# Fitting a Minibinder to the Active-Site Face of Thioredoxin

How does a small protein grip a surface that is rich in glycine and proline, offers exposed backbone, and carries positive charges? That was the chemical problem posed by this thioredoxin from Chloroflexota, where a partner would have to cover nonpolar surface while replacing the water around polar groups.

The target sequence: MAELDNIIDVSEETFDAEVIERSFEVPVVVDFWAPWCGPCRMLGPILERLAADPNLDFVLAKVNVDNNPRISMQFQVQGIPAVKAFLNGEIVSEFVGALPESKVRQFIEKLIPSEVDDAFNEAKSLLATHHWGEAEAFLQEFIEEFPTYPGARLLLARALLAQGKGCEAIDHLENSTDGTALLQAQRLMPLANFLCRVTTDDDDGVDPDEFEPIEMQYRQAARLLQRSNFEAAMDGLIEVLRQNKRYRKGEPRNVMLAIFELLGDNDTLTQTYRNELASVLF

The starting binder, 64 residues long: MKLSELTEEELDKLFKELLEEEQKEWEENGDDEYKIISFQRRNPKTGKWEPYIYLYGKLYSADE

Nothing here rests on binding measurements; every structure and outcome was predicted.

In the starting model, the binder's first helix ran from target R41 and M42 toward target P100 and K103. Its first strand made backbone hydrogen bonds to target Q78, I80 and A98. Each mutant was built on the best design so far, which we will call the parent, and compared with it.

## 1. E8R+I36V

We begin with binder E8, which formed a salt bridge from the helix to target R41, and binder I36, which only grazed target A98 from the first strand. Against this target, E8R+I36V was predicted to be a large regression from the parent.

No reliable pose emerged, and the parent stayed. Facing one arginine with another probably cost something, although the shorter strand residue may have contributed.

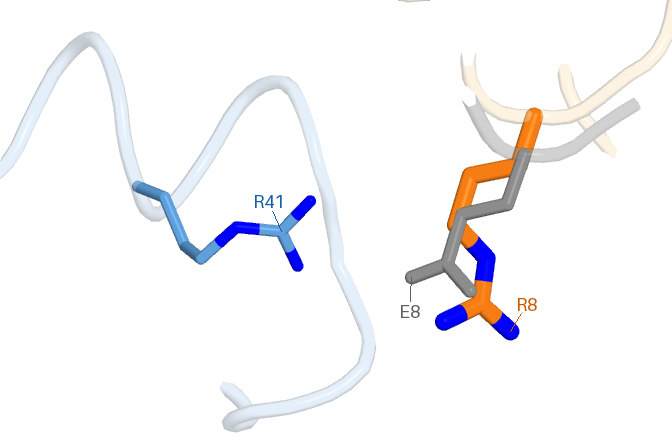
Binder E8R beside target R41, with the old side chain gray, the new one orange and target residues blue. Only one of the repeated predictions is pictured each time, with dashes for its possible hydrogen bonds; the text goes by what most predictions agree on, which may be fewer bonds.

## 2. F15Y+Q40F

Binder F15, on the helix, lay against target G38 and P39. Binder Q40, on the first strand, touched target W36 and C37 and paired its backbone with target I80. With F15Y+Q40F in place, binding would probably be improved, according to the model.

Y15 added target M42, while F40 added target P39 and kept the backbone bond. An aromatic ring plausibly suited this nonpolar patch better than an amide, but either mutation could have supplied the gain. Both were carried forward.

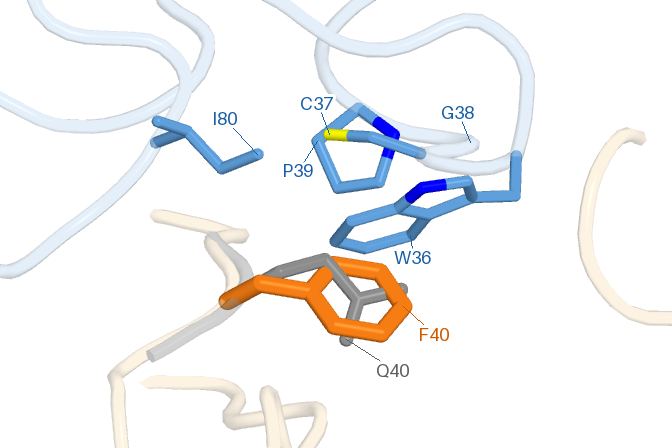
Binder Q40F with target W36, C37, P39 and I80.

## 3. F39W+W49T

Binder F39 sat by target V96, while binder W49, on the second strand, covered target W36 and the stretch from V77 to I80. Our calculations indicated that F39W+W49T strongly disfavored complex formation.

The mutant could not be placed with confidence and was dropped. Threonine may have been too short to cover that patch, or tryptophan too bulky at position 39.

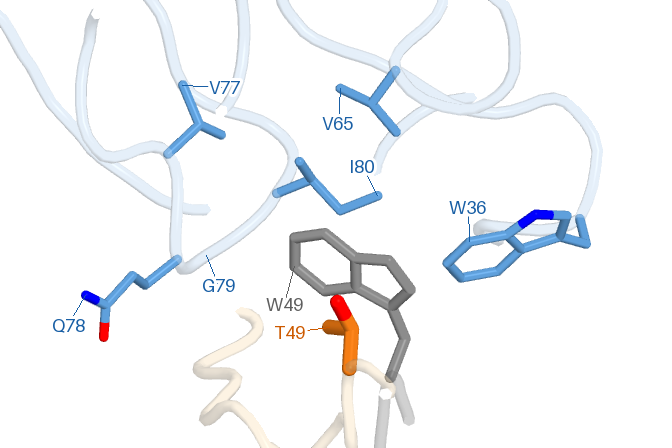
Binder W49T laid onto the parent's pose, with target W36, V65 and V77 to I80.

## 4. L19S+R42D

Binder L19 reached from the helix to target A98, L99 and P100, and binder R42 paired its strand backbone with target Q78. Predicted affinity following L19S+R42D turned out far lower.

With no trustworthy pose to inspect, we can only infer that serine gave up nonpolar packing, or that the charge reversal disturbed the strand. The parent was kept.

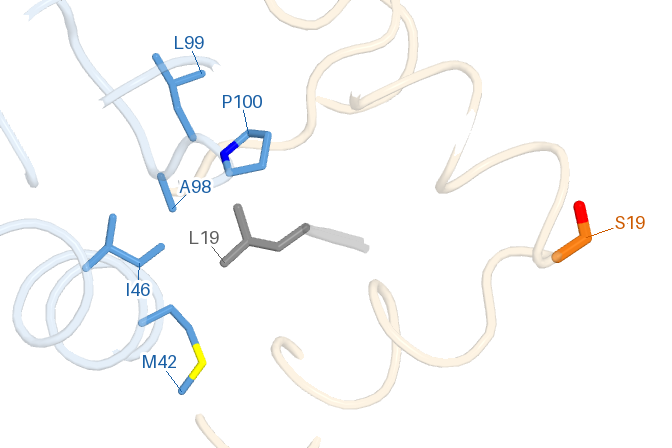
Binder L19S laid onto the parent's pose, with target M42, I46 and A98 to P100.

## 5. E22S+W26F

Farther along the helix, binder E22 touched target P100 and formed a salt bridge with target K103. Binder W26 rested on target S102 and K103. E22S+W26F came out as a predicted improvement on the parent.

Both smaller residues kept their packing partners, and binder Q23 gained a hydrogen bond to the backbone of target E101. The salt bridge was gone, so perhaps reduced bulk compensated by letting the helix settle better. This mutant became the parent.

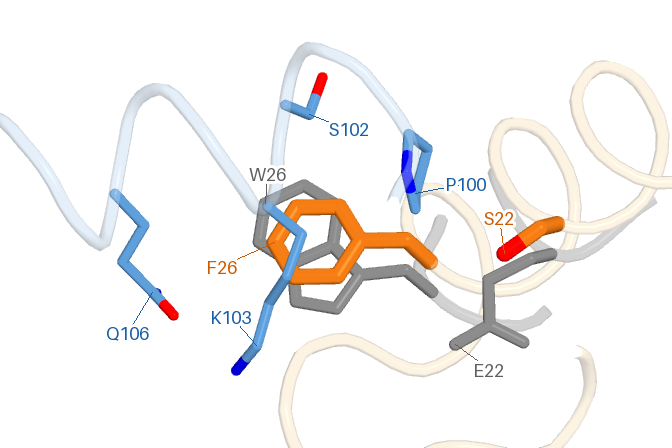
Binder E22S+W26F with target P100, S102, K103 and Q106.

## 6. Y34N+W49M

In the loop after the helix, binder Y34 leaned on target L99 and K103. Binder W49 covered target W36 and Q78 to I80. If Y34N+W49M were made, the model suggested, binding would probably be improved.

N34 stayed against target L99 and hydrogen-bonded to target K103, as did the backbone of binder D32, although binder Q23 lost its bond to target E101. M49 retained target W36 and I80. Polar partners for the lysine may have helped, with methionine still long and greasy enough for its patch. Both mutations were carried forward.

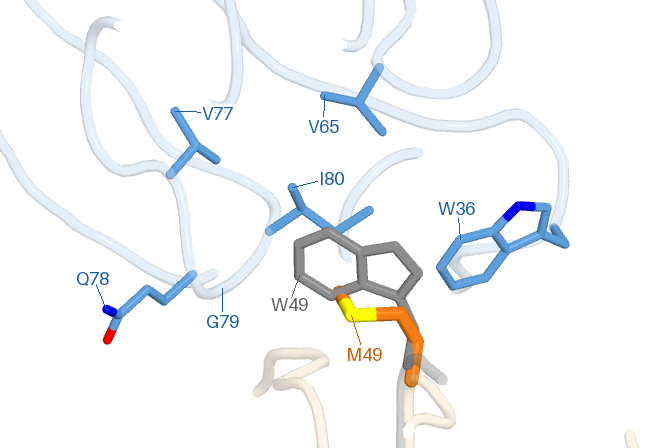
Binder W49M with target W36, V65 and V77 to I80.

## 7. S22R+D32Q

Binder S22 touched target P100, and the loop backbone of binder D32 accepted a hydrogen bond from target K103. By our calculations, S22R+D32Q strongly disfavored the complex.

R22 still reached target P100 but brought a positive charge near target K103, while Q32 had no lasting contact. Repulsion and a loosened loop offered a likely explanation. The parent stood.

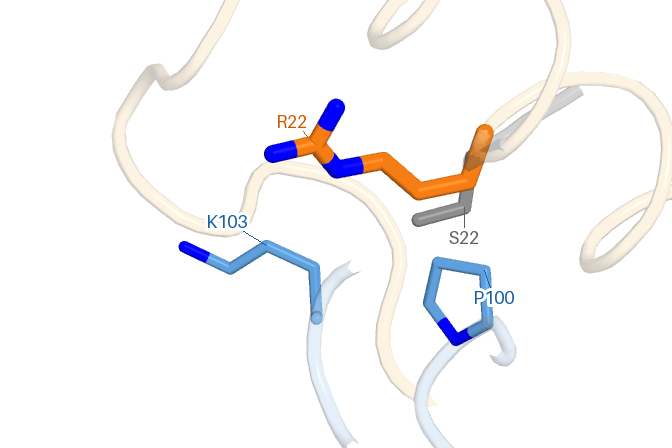
Binder S22R with target P100 and K103.

## 8. S4G+Q23E

Binder S4, near the amino terminus, had no persistent target contact. Binder Q23, on the helix, touched target P100 and hydrogen-bonded to the side chain and backbone of target S102. Computed affinity following S4G+Q23E was essentially unchanged.

G4 remained uninvolved. E23 kept the glutamine's contacts and added the backbone of target E101, while binder D32 lost its bond to target K103. These changes may have offset each other, and neither mutation was kept.

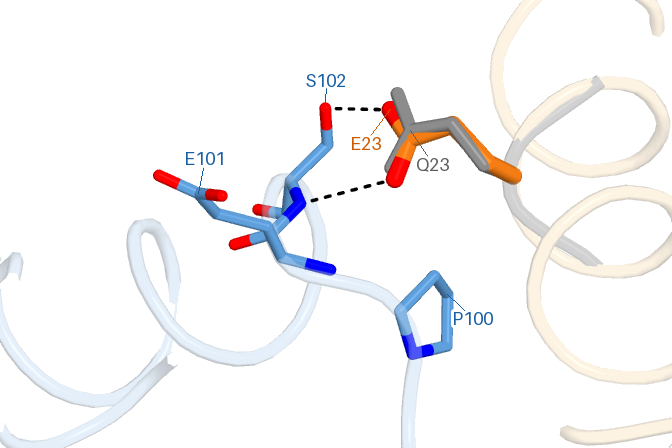
Binder Q23E with target P100, E101 and S102.

## 9. E8N+Q23Y

Toward opposite ends of the helix, binder E8 paired with target R41, and binder Q23 engaged target P100 and S102. E8N+Q23Y was modelled as a large regression from the parent.

No convincing complex was found, and the mutant was discarded. Asparagine lacked the charge for a salt bridge, and tyrosine probably could not reproduce glutamine's hydrogen bonds.

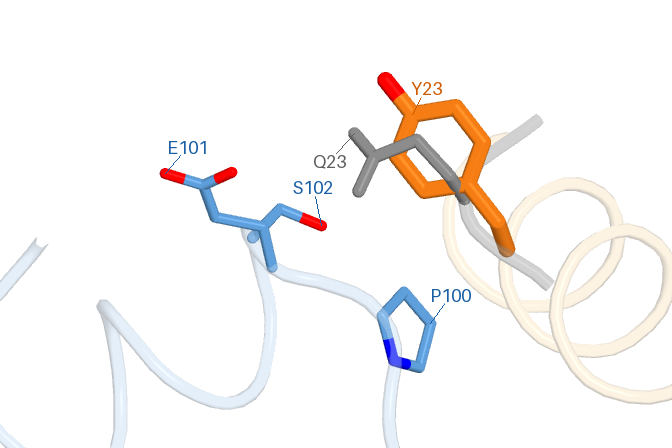
Binder Q23Y with target P100, E101 and S102.

## 10. E8P+F26L

Here binder E8, the partner of target R41, changed along with binder F26, which lay over target S102 and K103. Were E8P+F26L made, binding would be expected to suffer.

P8 made no stable contact, and L26 touched target P100 and K103. Binder N34 lost its hydrogen bond to target K103, and binder M49 left target I80. The missing salt bridge, proline in a helix or the lost ring could each have mattered. The parent remained.

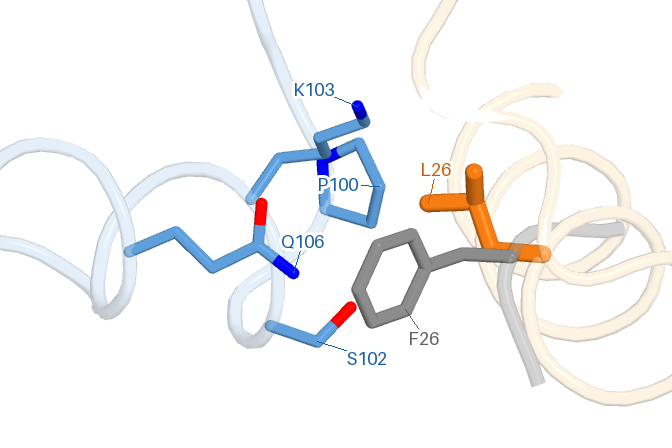
Binder F26L with target P100, S102, K103 and Q106.

## 11. E8R+I37A

Binder E8 bridged to target R41, and binder I37, on the first strand, covered target G97. Our calculations indicated that E8R+I37A disfavored complex formation.

R8 sat near the like charge of target R41, and A37 merely brushed the surface. New contacts appeared, including a salt bridge from binder D32 to target K110, but backbone bonds from binder D32 and R42 disappeared. Repulsion and thinner packing probably outweighed the gains, and the parent was retained.

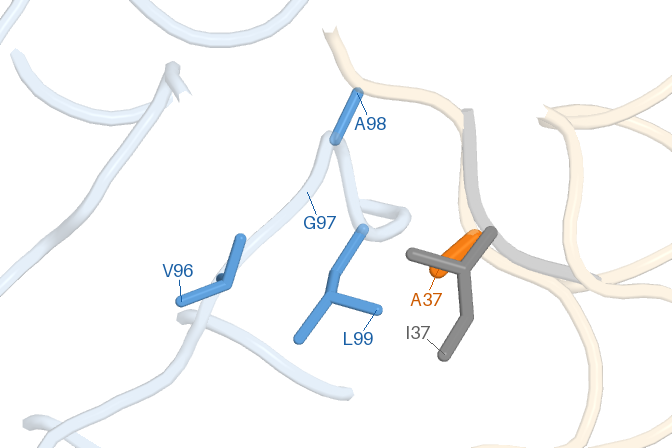
Binder I37A with target V96, G97, A98 and L99.

## 12. L19F+F40Y

Binder L19 nestled against target A98 to P100, and binder F40 against target W36, C37 and P39. Predicted affinity following L19F+F40Y turned out lower.

Y40 kept the same partners, whereas F19 traded target L99 and P100 for M42 and I46, and neighboring helix contacts rearranged. That hinted at excess bulk at position 19, without clearing the new hydroxyl. Neither mutation was kept.

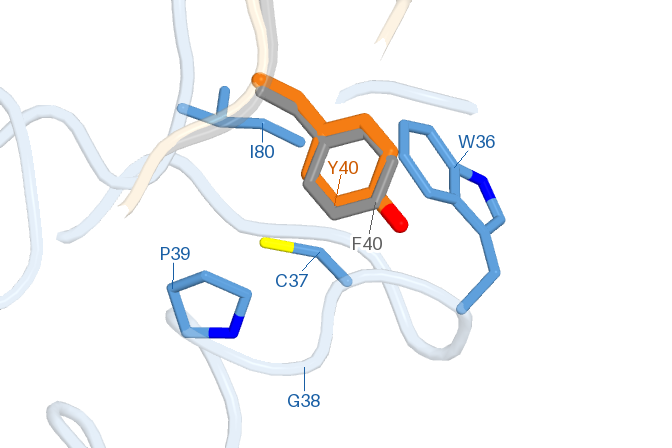
Binder F40Y with target W36, C37, P39 and I80.

## 13. Q23E+S38L

Binder Q23 engaged target P100 and S102. Binder S38, on the first strand, touched target P39 and paired its backbone with target A98. Q23E+S38L amounted to no real predicted change from the parent.

E23 again added a bond to the backbone of target E101. L38 gained packing against target A98 as binder L19 lost it, perhaps an even exchange. The parent stayed.

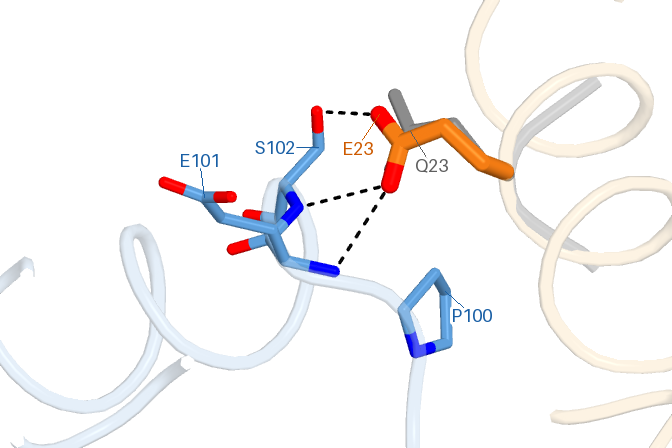
Binder Q23E beside target P100, E101 and S102.

## 14. E33M+F39L

The loop backbone of binder E33 hydrogen-bonded to target K103, while binder F39 by now only skimmed target P39, I80, P81, V96 and G97. If E33M+F39L were made, binding would probably be compromised, the model suggested.

M33 lost steady contact, L39 skimmed the same residues, and binder Q23 regained the backbone of target E101. Removing an acid near the lysine may have loosened the loop; the contacts revealed no role for L39. The mutant was dropped.

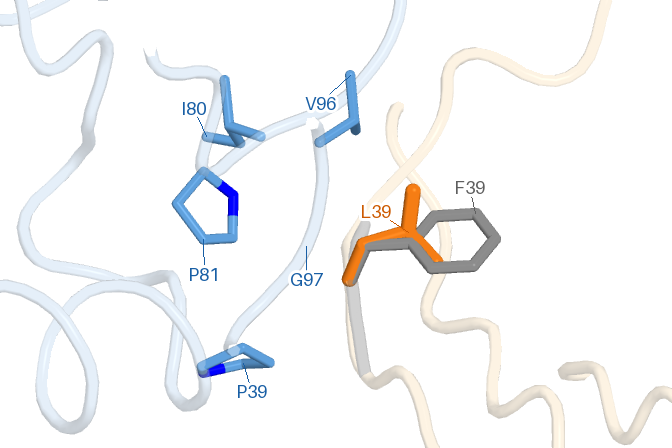
Binder F39L with target P39, I80, P81, V96 and G97.

## 15. Y15F+S38G

Binder Y15 covered target G38, P39 and M42, and binder S38 touched the same proline from the strand. In our calculations, Y15F+S38G strongly disfavored complex formation.

Binder F15 lost target G38. The binder's new glycine kept its backbone bond to target A98 but lost target P39. Poorer coverage here and a more flexible strand may have outweighed new packing by binder L19 and R41. The parent stood.

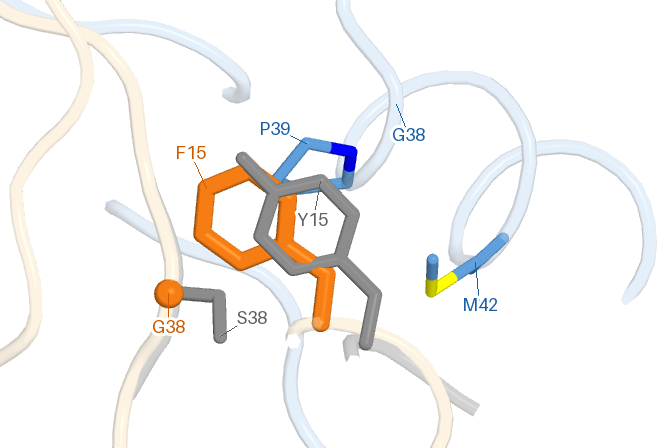
Binder Y15F+S38G with target G38, P39 and M42.

## 16. K16F+Q23F

On the helix, binder K16 lay against target M42, and binder Q23 touched target P100 and hydrogen-bonded to target S102. Modelled affinity following K16F+Q23F turned out far lower.

The mutant had no dependable pose and was set aside. A phenyl ring could not supply glutamine's hydrogen bonds, a plausible cause, though F16 may have shared the blame.

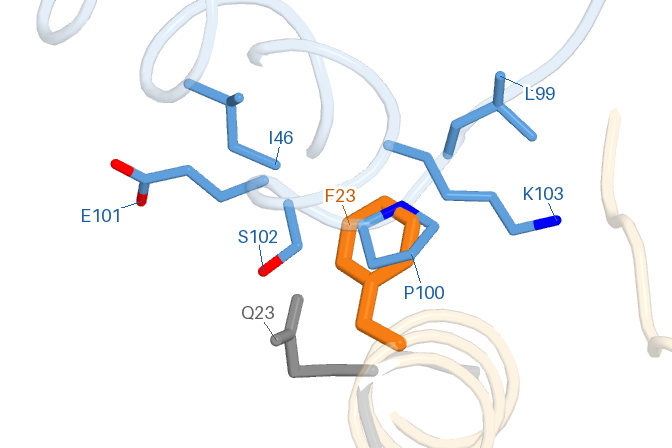
Binder Q23F laid onto the parent's pose, with target I46 and L99 to K103.

## 17. F26L+F40Y

Binder F26 rested on target S102 and K103, and binder F40 on target W36, C37 and P39. F26L+F40Y was computed to be a regression from the parent.

L26 retained only target K103, binder N34 lost its hydrogen bond to that lysine, and Y40 kept its partners. Both mutants containing F26L lost that bond, suggesting that the ring helped organize this corner, although neither isolated the mutation. The parent was kept.

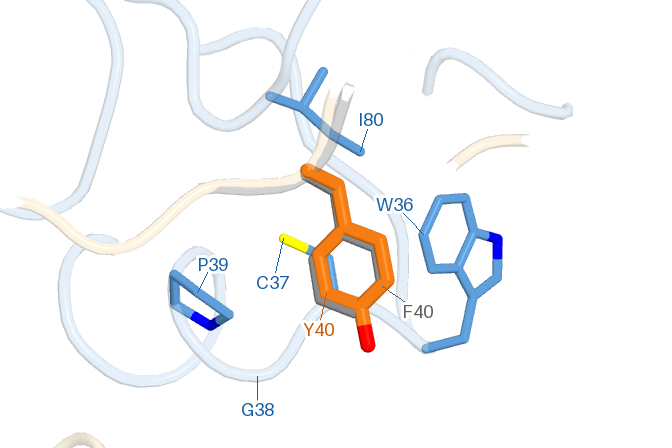
Binder F40Y beside target W36, C37, P39 and I80.

## What this target wants from a binder

The best design was mutant 6, which carried F15Y+E22S+W26F+Y34N+Q40F+W49M and was predicted to bind far better than the starting binder.

Its sequence: MKLSELTEEELDKLYKELLEESQKEFEENGDDENKIISFFRRNPKTGKMEPYIYLYGKLYSADE

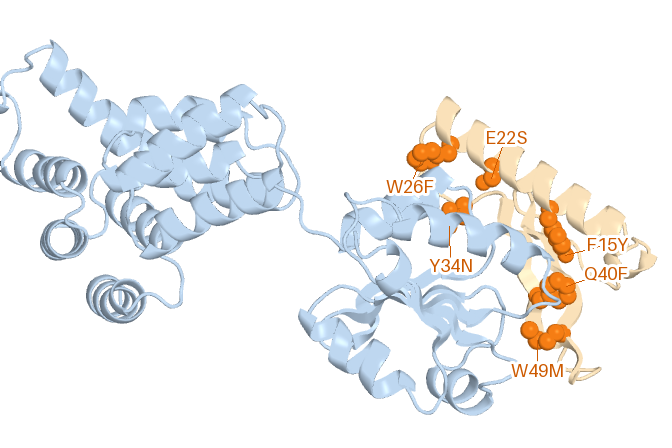
The final complex, with the target pale blue, the binder pale orange and side chains that differ from the start as orange spheres.

Because mutations came in pairs, each preference remains an inference. The predictions favored a strand whose backbone at binder positions 38, 40 and 42 paired with target A98, I80 and Q78. Around it they favored nonpolar cover from binder Y15, L19, I37, F40 and M49, with serine or leucine tolerated at position 38.

At the polar edges, they favored binder acids at 8 and 12 facing target R41, and glutamine or glutamate at 23 for target S102. Near target K103, they preferred the binder's small S22, aromatic F26, hydrogen-bonding N34 and an acidic loop offering backbone oxygens.

The predictions argued against positive charges facing target R41 or K103. On the binder, they also disfavored mutants with aromatic rings at 19 or 23, tyrosine at 40, glycine at 38, replacements for F39, or side chains too short to cover the surface at 19, 37 and 49.